Q: What are the target and the binder in this pair of sequences?

Target: MPGLIARPRRKSPVIKKLEAAAPAIRSTFGVTRIGIFGSFARGEETKKSDVDVVVDFAEGHATLKNFVALAERLEALFMRNVDLITVEGIDKYIRPRIEAEVIWIEG

Starting binder: EVQLVESGGRLVRTGGSLRLSCAASGSTSSIDQMGWFRQAPGKEREVVALIYLADGSTWHADFVKGRFTISRDNAKNTVYLQMNSLKPEDTAVYYCAALSFRESKLYWGQGTQVTVSS

Modelled complex:
Amino acid sequence: MPGLIARPRRKSPVIKKLEAAAPAIRSTFGVTRIGIFGSFARGEETKKSDVDVVVDFAEGHATLKNFVALAERLEALFMRNVDLITVEGIDKYIRPRIEAEVIWIEG
Amino acid sequence: EVQLVESGGRLVRTGGSLRLSCAASGSTSSIDQMGWFRQAPGKEREVVALIYLADGSTWHADFVKGRFTISRDNAKNTVYLQMNSLKPEDTAVYYCAALSFRESKLYWGQGTQVTVSS
């Protein structure tokens, strides 16, 4: 059996960078959960792909200020455009798909 | 979809006043919050003021407190930034922003230039 890696997701630098930044992101922006979905979660990203990020904010922290600041922090972190959404804002018809593929970041 | 159009930016002298406007059009009923951001040359964009559309409450950054006031008209599709006691460090492009949680969308205007001369 060739080992435990069944499909090379290429250990995306995006996921590793977010794992490292997650504690600061949680404390700075009042984030309770943050995850990657879309092409980066499916291993289908290209050099041109935007990063799809889903986030939950703690009560009182879902503000325009925090949303913009987090999006800008993530774009600087990844050196890529970021499409940031909240869990509450996920379209109900695509929510099961996103929830099935999302990679929630520990930390 | 929402479109935001800023207006009112111009050259003014130190100590002067200026009022910026942001007209929102399109599917504006889903907008939860609006605000003003600014970006000076060589600096990061920074939040200036926010307004929460459900209850009308506002927030202002410390560096503009007492000088700038965000408000909206009673028709609710236009947000203003009254800027008093302007200083050269207020020189920036000012952007209107709107956030819709239902659409998971952040909208930006194209910006309006404010220049404060000595």

A: The target is a protein adenylyltransferase from Methanomicrobiales, or possibly one domain of it. The binder is a 118-residue nanobody, numbered sequentially rather than by an antibody scheme. All structures and effects on binding here are computed predictions, not measurements.

Q: Where does the nanobody sit?

A: It covers the target's helical residues Leu64, Lys65, Phe67, Val68 and Glu72. The site extends to loop residues Ala62 and Thr63, a strand running from Leu84 to Thr86, and helical Gly89. All three of the binder's CDR loops take part, along with its framework.

Q: Does p.Phe101Gln give the target a stronger partner than the starting design?

A: No, a weaker one is predicted. The binder's Phe101, in CDR3, rests against target Ala62 and Thr86, whereas the glutamine variant has no reliable placement. A polar amide probably replaces that nonpolar contact poorly. The start remains the parent, the best design so far, on which each trial builds.

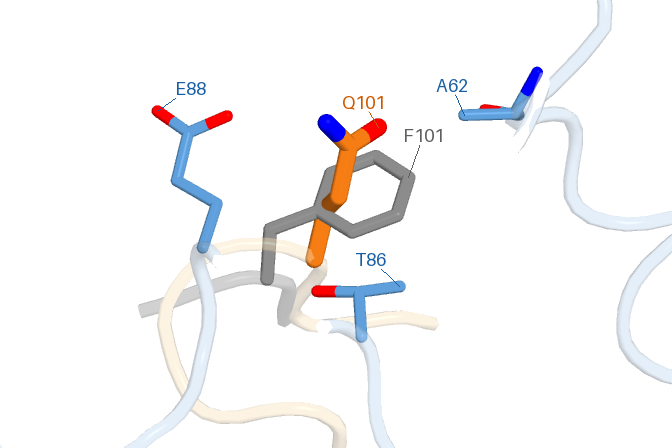
The change p.Phe101Gln near target Ala62, Thr86 and Glu88, with the old side chain gray, the new one orange and target residues blue. Dashes in these pictures mark polar contacts in a single prediction; the discussion ignores those that don't recur across predictions.

Q: Does p.Leu106Ala improve affinity?

A: No, predicted affinity drops sharply. Leu106 in CDR3 lies against target Phe67 and Val68, and with alanine the binding arrangement becomes uncertain. A lone methyl group is probably too little to cover these hydrophobic helix residues.

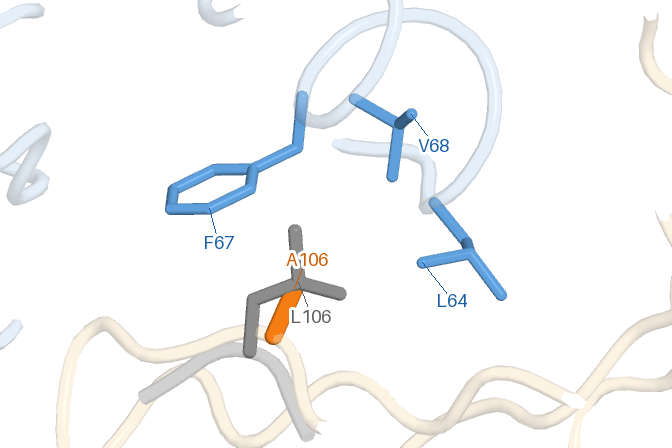
The change p.Leu106Ala beside target Leu64, Phe67 and Val68.

Q: Does p.Leu106Val weaken or strengthen the grip?

A: Neither, the modelled grip is essentially unchanged. Valine keeps leucine's contacts with target Phe67 and Val68 and also reaches Leu64. The extra contact brings no clear benefit here, so the parent keeps leucine.

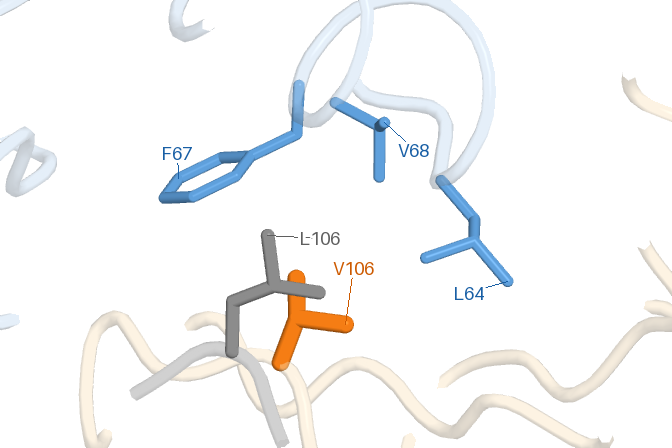
The change p.Leu106Val beside target Leu64, Phe67 and Val68.

Q: Suppose p.Leu99Gln is present. Does the nanobody become a poorer binder?

A: Yes, a far poorer one in the prediction. Leu99 in CDR3 nestles against target Leu64 and Phe67, while glutamine yields no dependable pose. Burying an amide between those side chains would probably leave its hydrogen-bonding groups unsatisfied.

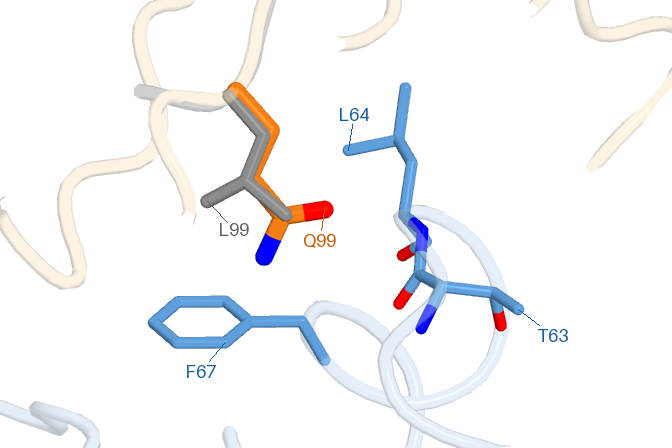
The p.Leu99Gln variant laid onto the parent's pose, with target Thr63, Leu64 and Phe67.

Q: Does the p.Phe101Leu variant bind less well than the parent?

A: No, it is predicted to bind better, and it becomes the parent. Leucine keeps the ring's contact with target Ala62 but gives up Thr86. Given the glutamine result, this position seems to favor a nonpolar side chain without needing an aromatic one, though the contacts alone do not explain the gain.

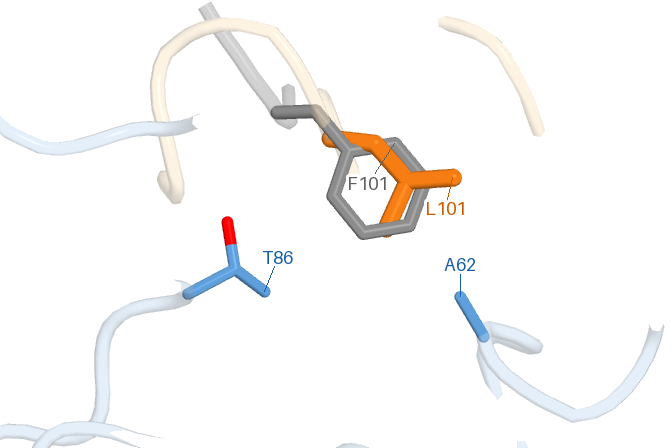
The change p.Phe101Leu near target Ala62 and Thr86.

Q: Does p.Ser104Gln make a stronger partner than this new parent?

A: No, a much weaker one is expected. In the parent, Ser104 of CDR3 touches target Ile85 and Gly89 and forms hydrogen bonds with Thr86, including one to its backbone. The glutamine variant cannot be placed with confidence. Glutamine can form hydrogen bonds too, but is probably too long to make them so close to the strand.

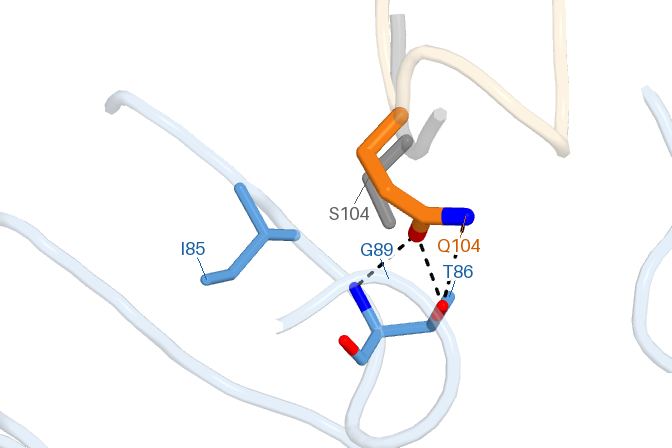
The change p.Ser104Gln near target Ile85, Thr86 and Gly89.

Q: Is affinity improved by p.Leu106Phe?

A: No, computed affinity falls steeply. Leucine's contacts with target Phe67 and Val68 give way to an uncertain pose. Phenylalanine is also hydrophobic, so the likely difficulty is fitting its broad, rigid ring against the helix.

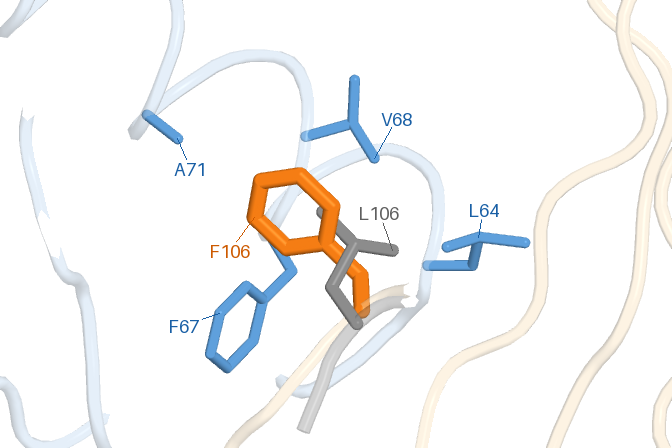
The change p.Leu106Phe with target Leu64, Phe67, Val68 and Ala71.

Q: With Leu101 now in the binder, does p.Leu106Val weaken or strengthen its grip?

A: It strengthens the predicted grip and is carried forward. Valine again adds target Leu64 to the contacts with Phe67 and Val68. Elsewhere, binder Leu99 gains target Thr63, and binder Ser104 loses target Gly89. The same change is neutral alongside Phe101, which suggests that these two CDR3 positions jointly influence how the loop settles.

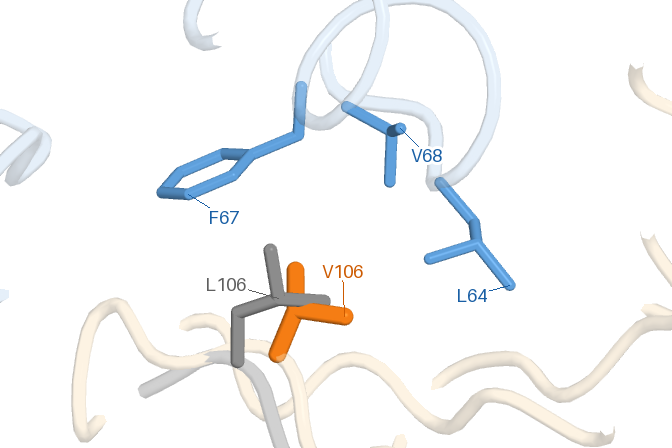
The change p.Leu106Val with target Leu64, Phe67 and Val68.

Q: Suppose the binder carries p.Val106Trp. Is it a poorer binder?

A: Yes, it is predicted to be far poorer. Valine fits against target Leu64, Phe67 and Val68, but no trustworthy arrangement emerges with tryptophan. As with phenylalanine, the ring system probably needs more room than the site offers.

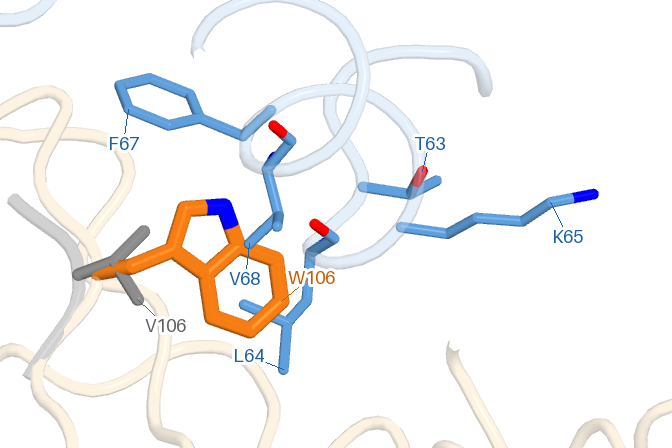
The p.Val106Trp variant laid onto the parent's pose, with target Thr63, Leu64, Lys65, Phe67 and Val68.

Q: Does the p.Met34Val variant bind less well than the parent?

A: No, just as well by prediction. Met34 in CDR1 only grazes target Leu64, and so does valine. A shorter, branched side chain seems to matter little at so marginal a contact, and methionine stays.

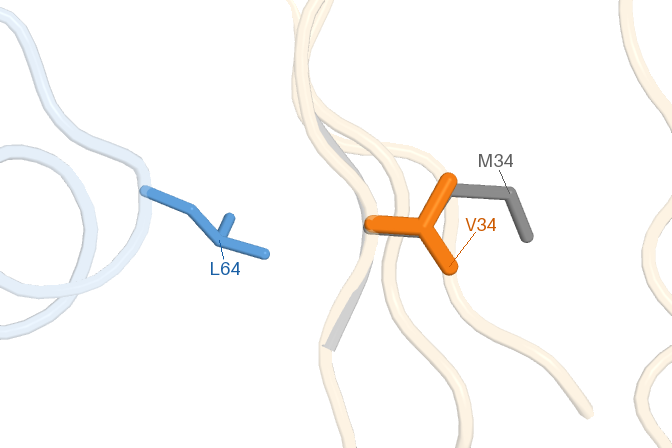
The change p.Met34Val near target Leu64.

Q: Does p.Tyr52Phe give the target a stronger partner?

A: Yes, a stronger one is predicted, and it becomes the parent. Both rings at this CDR2 position lean on target Thr63. Removing the hydroxyl may lower the cost of shielding the ring from water. The contacts themselves do not explain the gain, since binder Leu50 loses target Lys65 and binder Leu99 loses target Thr63.

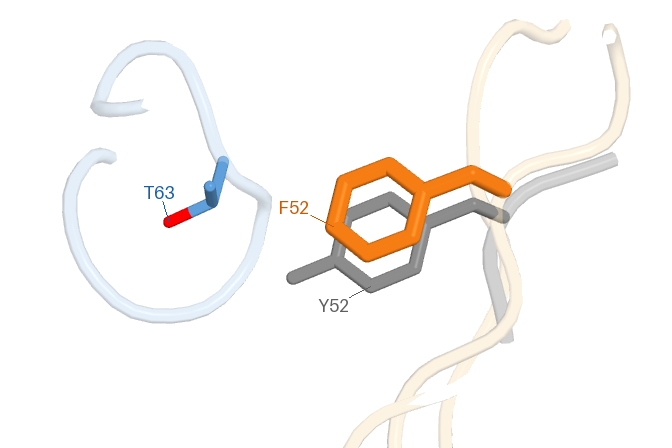
The change p.Tyr52Phe beside target Thr63.

Q: Does p.Ser104Leu improve affinity?

A: No, modelled affinity drops a long way. Serine touches target Ile85 and hydrogen-bonds to the Thr86 backbone, while the leucine variant's placement is unresolved. Leucine adds bulk and has no hydroxyl. Together with the glutamine result, this suggests a need for a small hydrogen-bonding side chain.

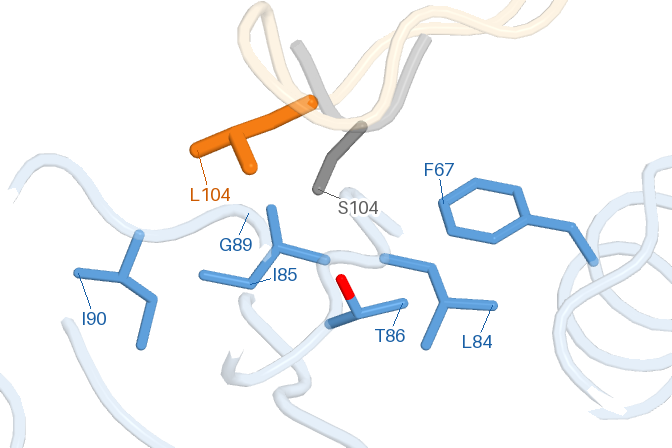
The change p.Ser104Leu among target Phe67, Leu84, Ile85, Thr86, Gly89 and Ile90.

Q: Does p.Val106Ser loosen or tighten the grip?

A: It loosens the computed grip. Valine sits snugly against target Leu64, Phe67 and Val68, whereas serine only brushes them. Smaller and more polar, it probably leaves this hydrophobic patch poorly covered.

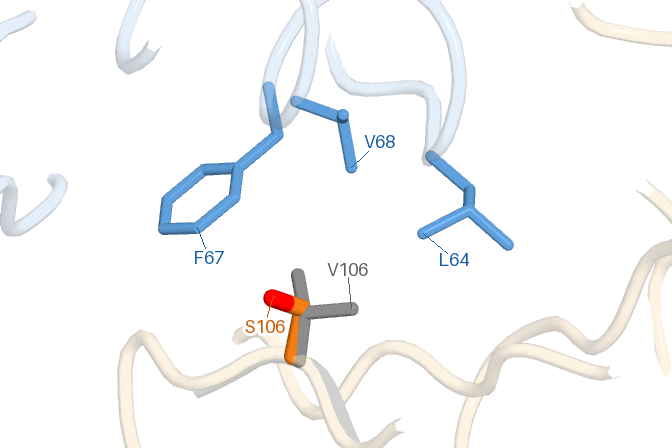
The change p.Val106Ser beside target Leu64, Phe67 and Val68.

Q: With p.Gln33Phe present, is the nanobody a poorer binder?

A: Yes, a much poorer one is expected. Gln33 in CDR1 hydrogen-bonds to the backbone of target Ala62 and Leu64 and lies against Thr63. Phenylalanine gives no convincing pose. Its ring cannot make those bonds, which probably anchor the binder where the target's loop enters the helix.

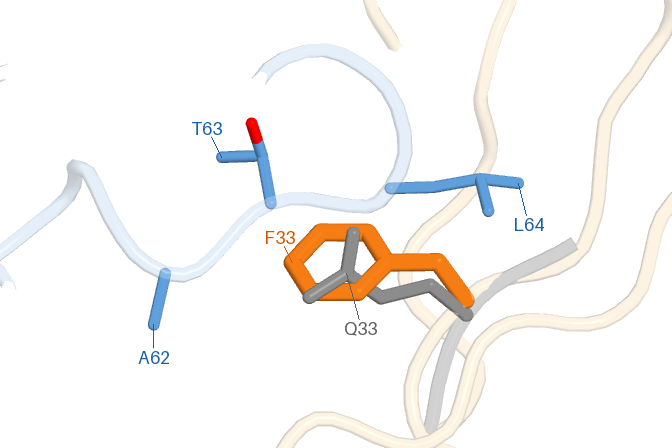
The p.Gln33Phe variant laid onto the parent's pose, with target Ala62, Thr63 and Leu64.

Q: Does the p.Met34Leu variant bind less well than the parent?

A: No, it is modelled to bind about as well. Like methionine, leucine scarcely reaches target Leu64. Binder Leu99 regains its contact with target Thr63, to no evident advantage, and the change is not kept.

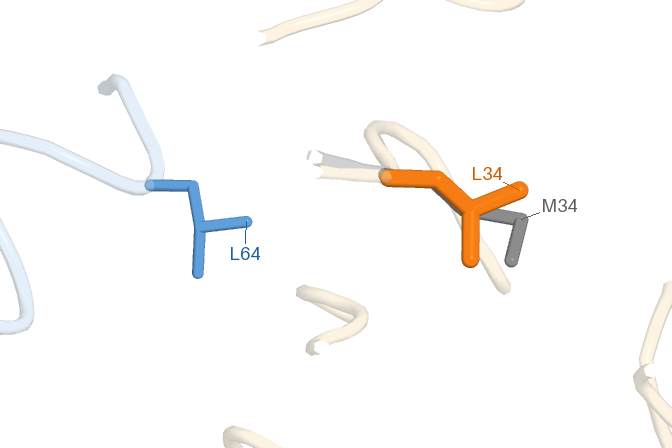
The change p.Met34Leu near target Leu64.

Q: On the present parent, does p.Leu99Gln make a stronger partner?

A: No, the prediction is again for a far weaker one. Leucine still meets target Leu64 and Phe67, and glutamine again leaves the pose in doubt. The changes kept elsewhere do not appear to make a polar group tolerable here.

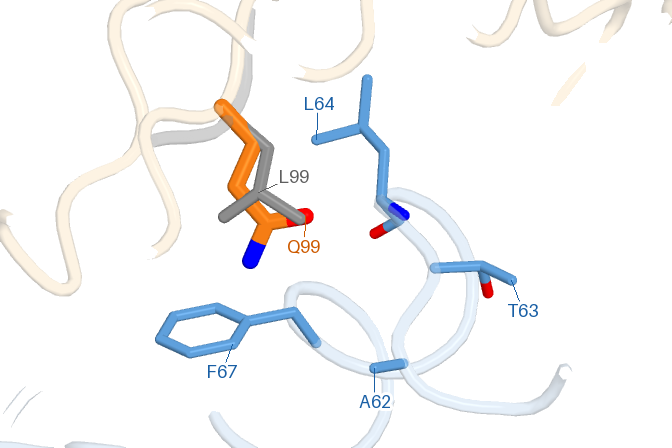
The p.Leu99Gln variant laid onto the parent's pose, with target Ala62, Thr63, Leu64 and Phe67.

Q: Does p.Leu99Ile improve affinity?

A: No, predicted affinity falls greatly. Leucine's fit against target Leu64 and Phe67 has no reliable counterpart with isoleucine. The two are alike in size and hydrophobicity, but isoleucine branches next to the backbone, so this position probably depends on shape as well as nonpolar character.

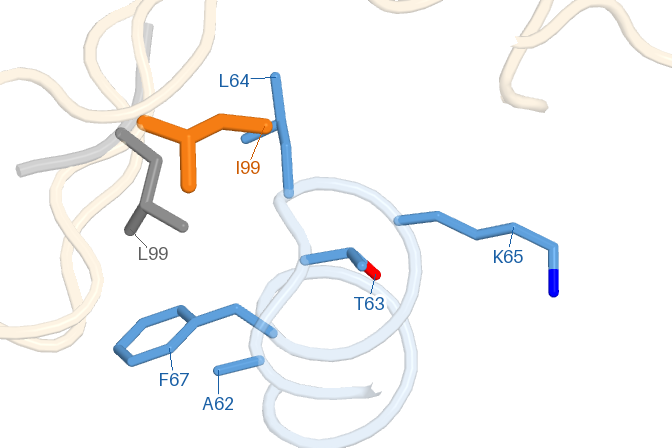
The p.Leu99Ile variant laid onto the parent's pose, with target Ala62, Thr63, Leu64, Lys65 and Phe67.

Q: Does p.Met34Thr weaken or strengthen the grip?

A: Neither, the predicted grip holds steady, and the parent is retained. Threonine skims target Leu64 just as methionine does. Even a polar group is tolerated, probably because this position contributes so little to the interface.

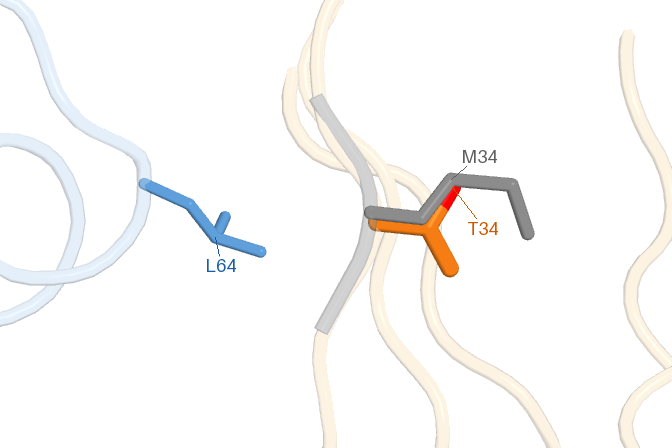
The change p.Met34Thr near target Leu64.

Q: Which design ranks best overall?

A: The one combining p.Tyr52Phe, p.Phe101Leu and p.Leu106Val. It is predicted to bind far better than the start, although confidence in its modelled interface is only moderate.

Its sequence is: EVQLVESGGRLVRTGGSLRLSCAASGSTSSIDQMGWFRQAPGKEREVVALIFLADGSTWHADFVKGRFTISRDNAKNTVYLQMNSLKPEDTAVYYCAALSLRESKVYWGQGTQVTVSS

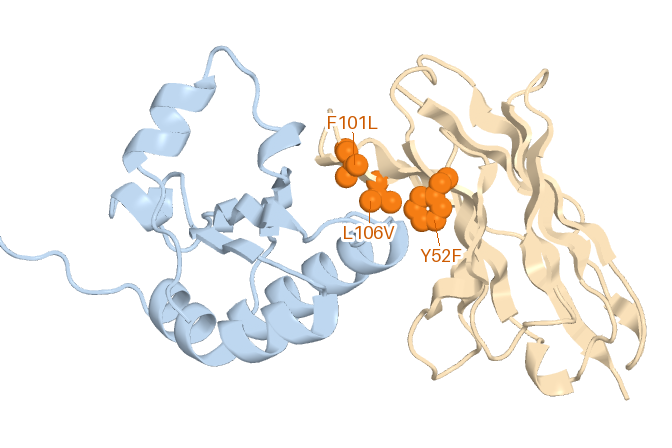
The whole complex, with the target pale blue, the binder pale orange and the side chains from p.Tyr52Phe, p.Phe101Leu and p.Leu106Val as orange spheres.

Q: What does this target want from a binder?

A: The predictions favor closely fitted aliphatic side chains over target Leu64, Phe67 and Val68. That means leucine at binder position 99, avoiding glutamine and even isoleucine. At 106 it means valine once Leu101 is present, avoiding alanine, serine and large aromatic rings. Beside the target's loop, they favor nonpolar Leu101 and Phe52 in the binder.

They also favor keeping the binder's Gln33 and Ser104, which hydrogen-bond to the target's backbone and tolerate none of the bulkier replacements tried. Position 34, by contrast, accepts valine, leucine or threonine without gain.

Around this core, binder Phe37, Leu50, Ala97 and Trp108 help cover the hydrophobic patch, binder Val47 and Trp59 meet target Lys65, and binder Arg45 forms a salt bridge with target Glu72. No trial changes these positions, so their preferences remain open.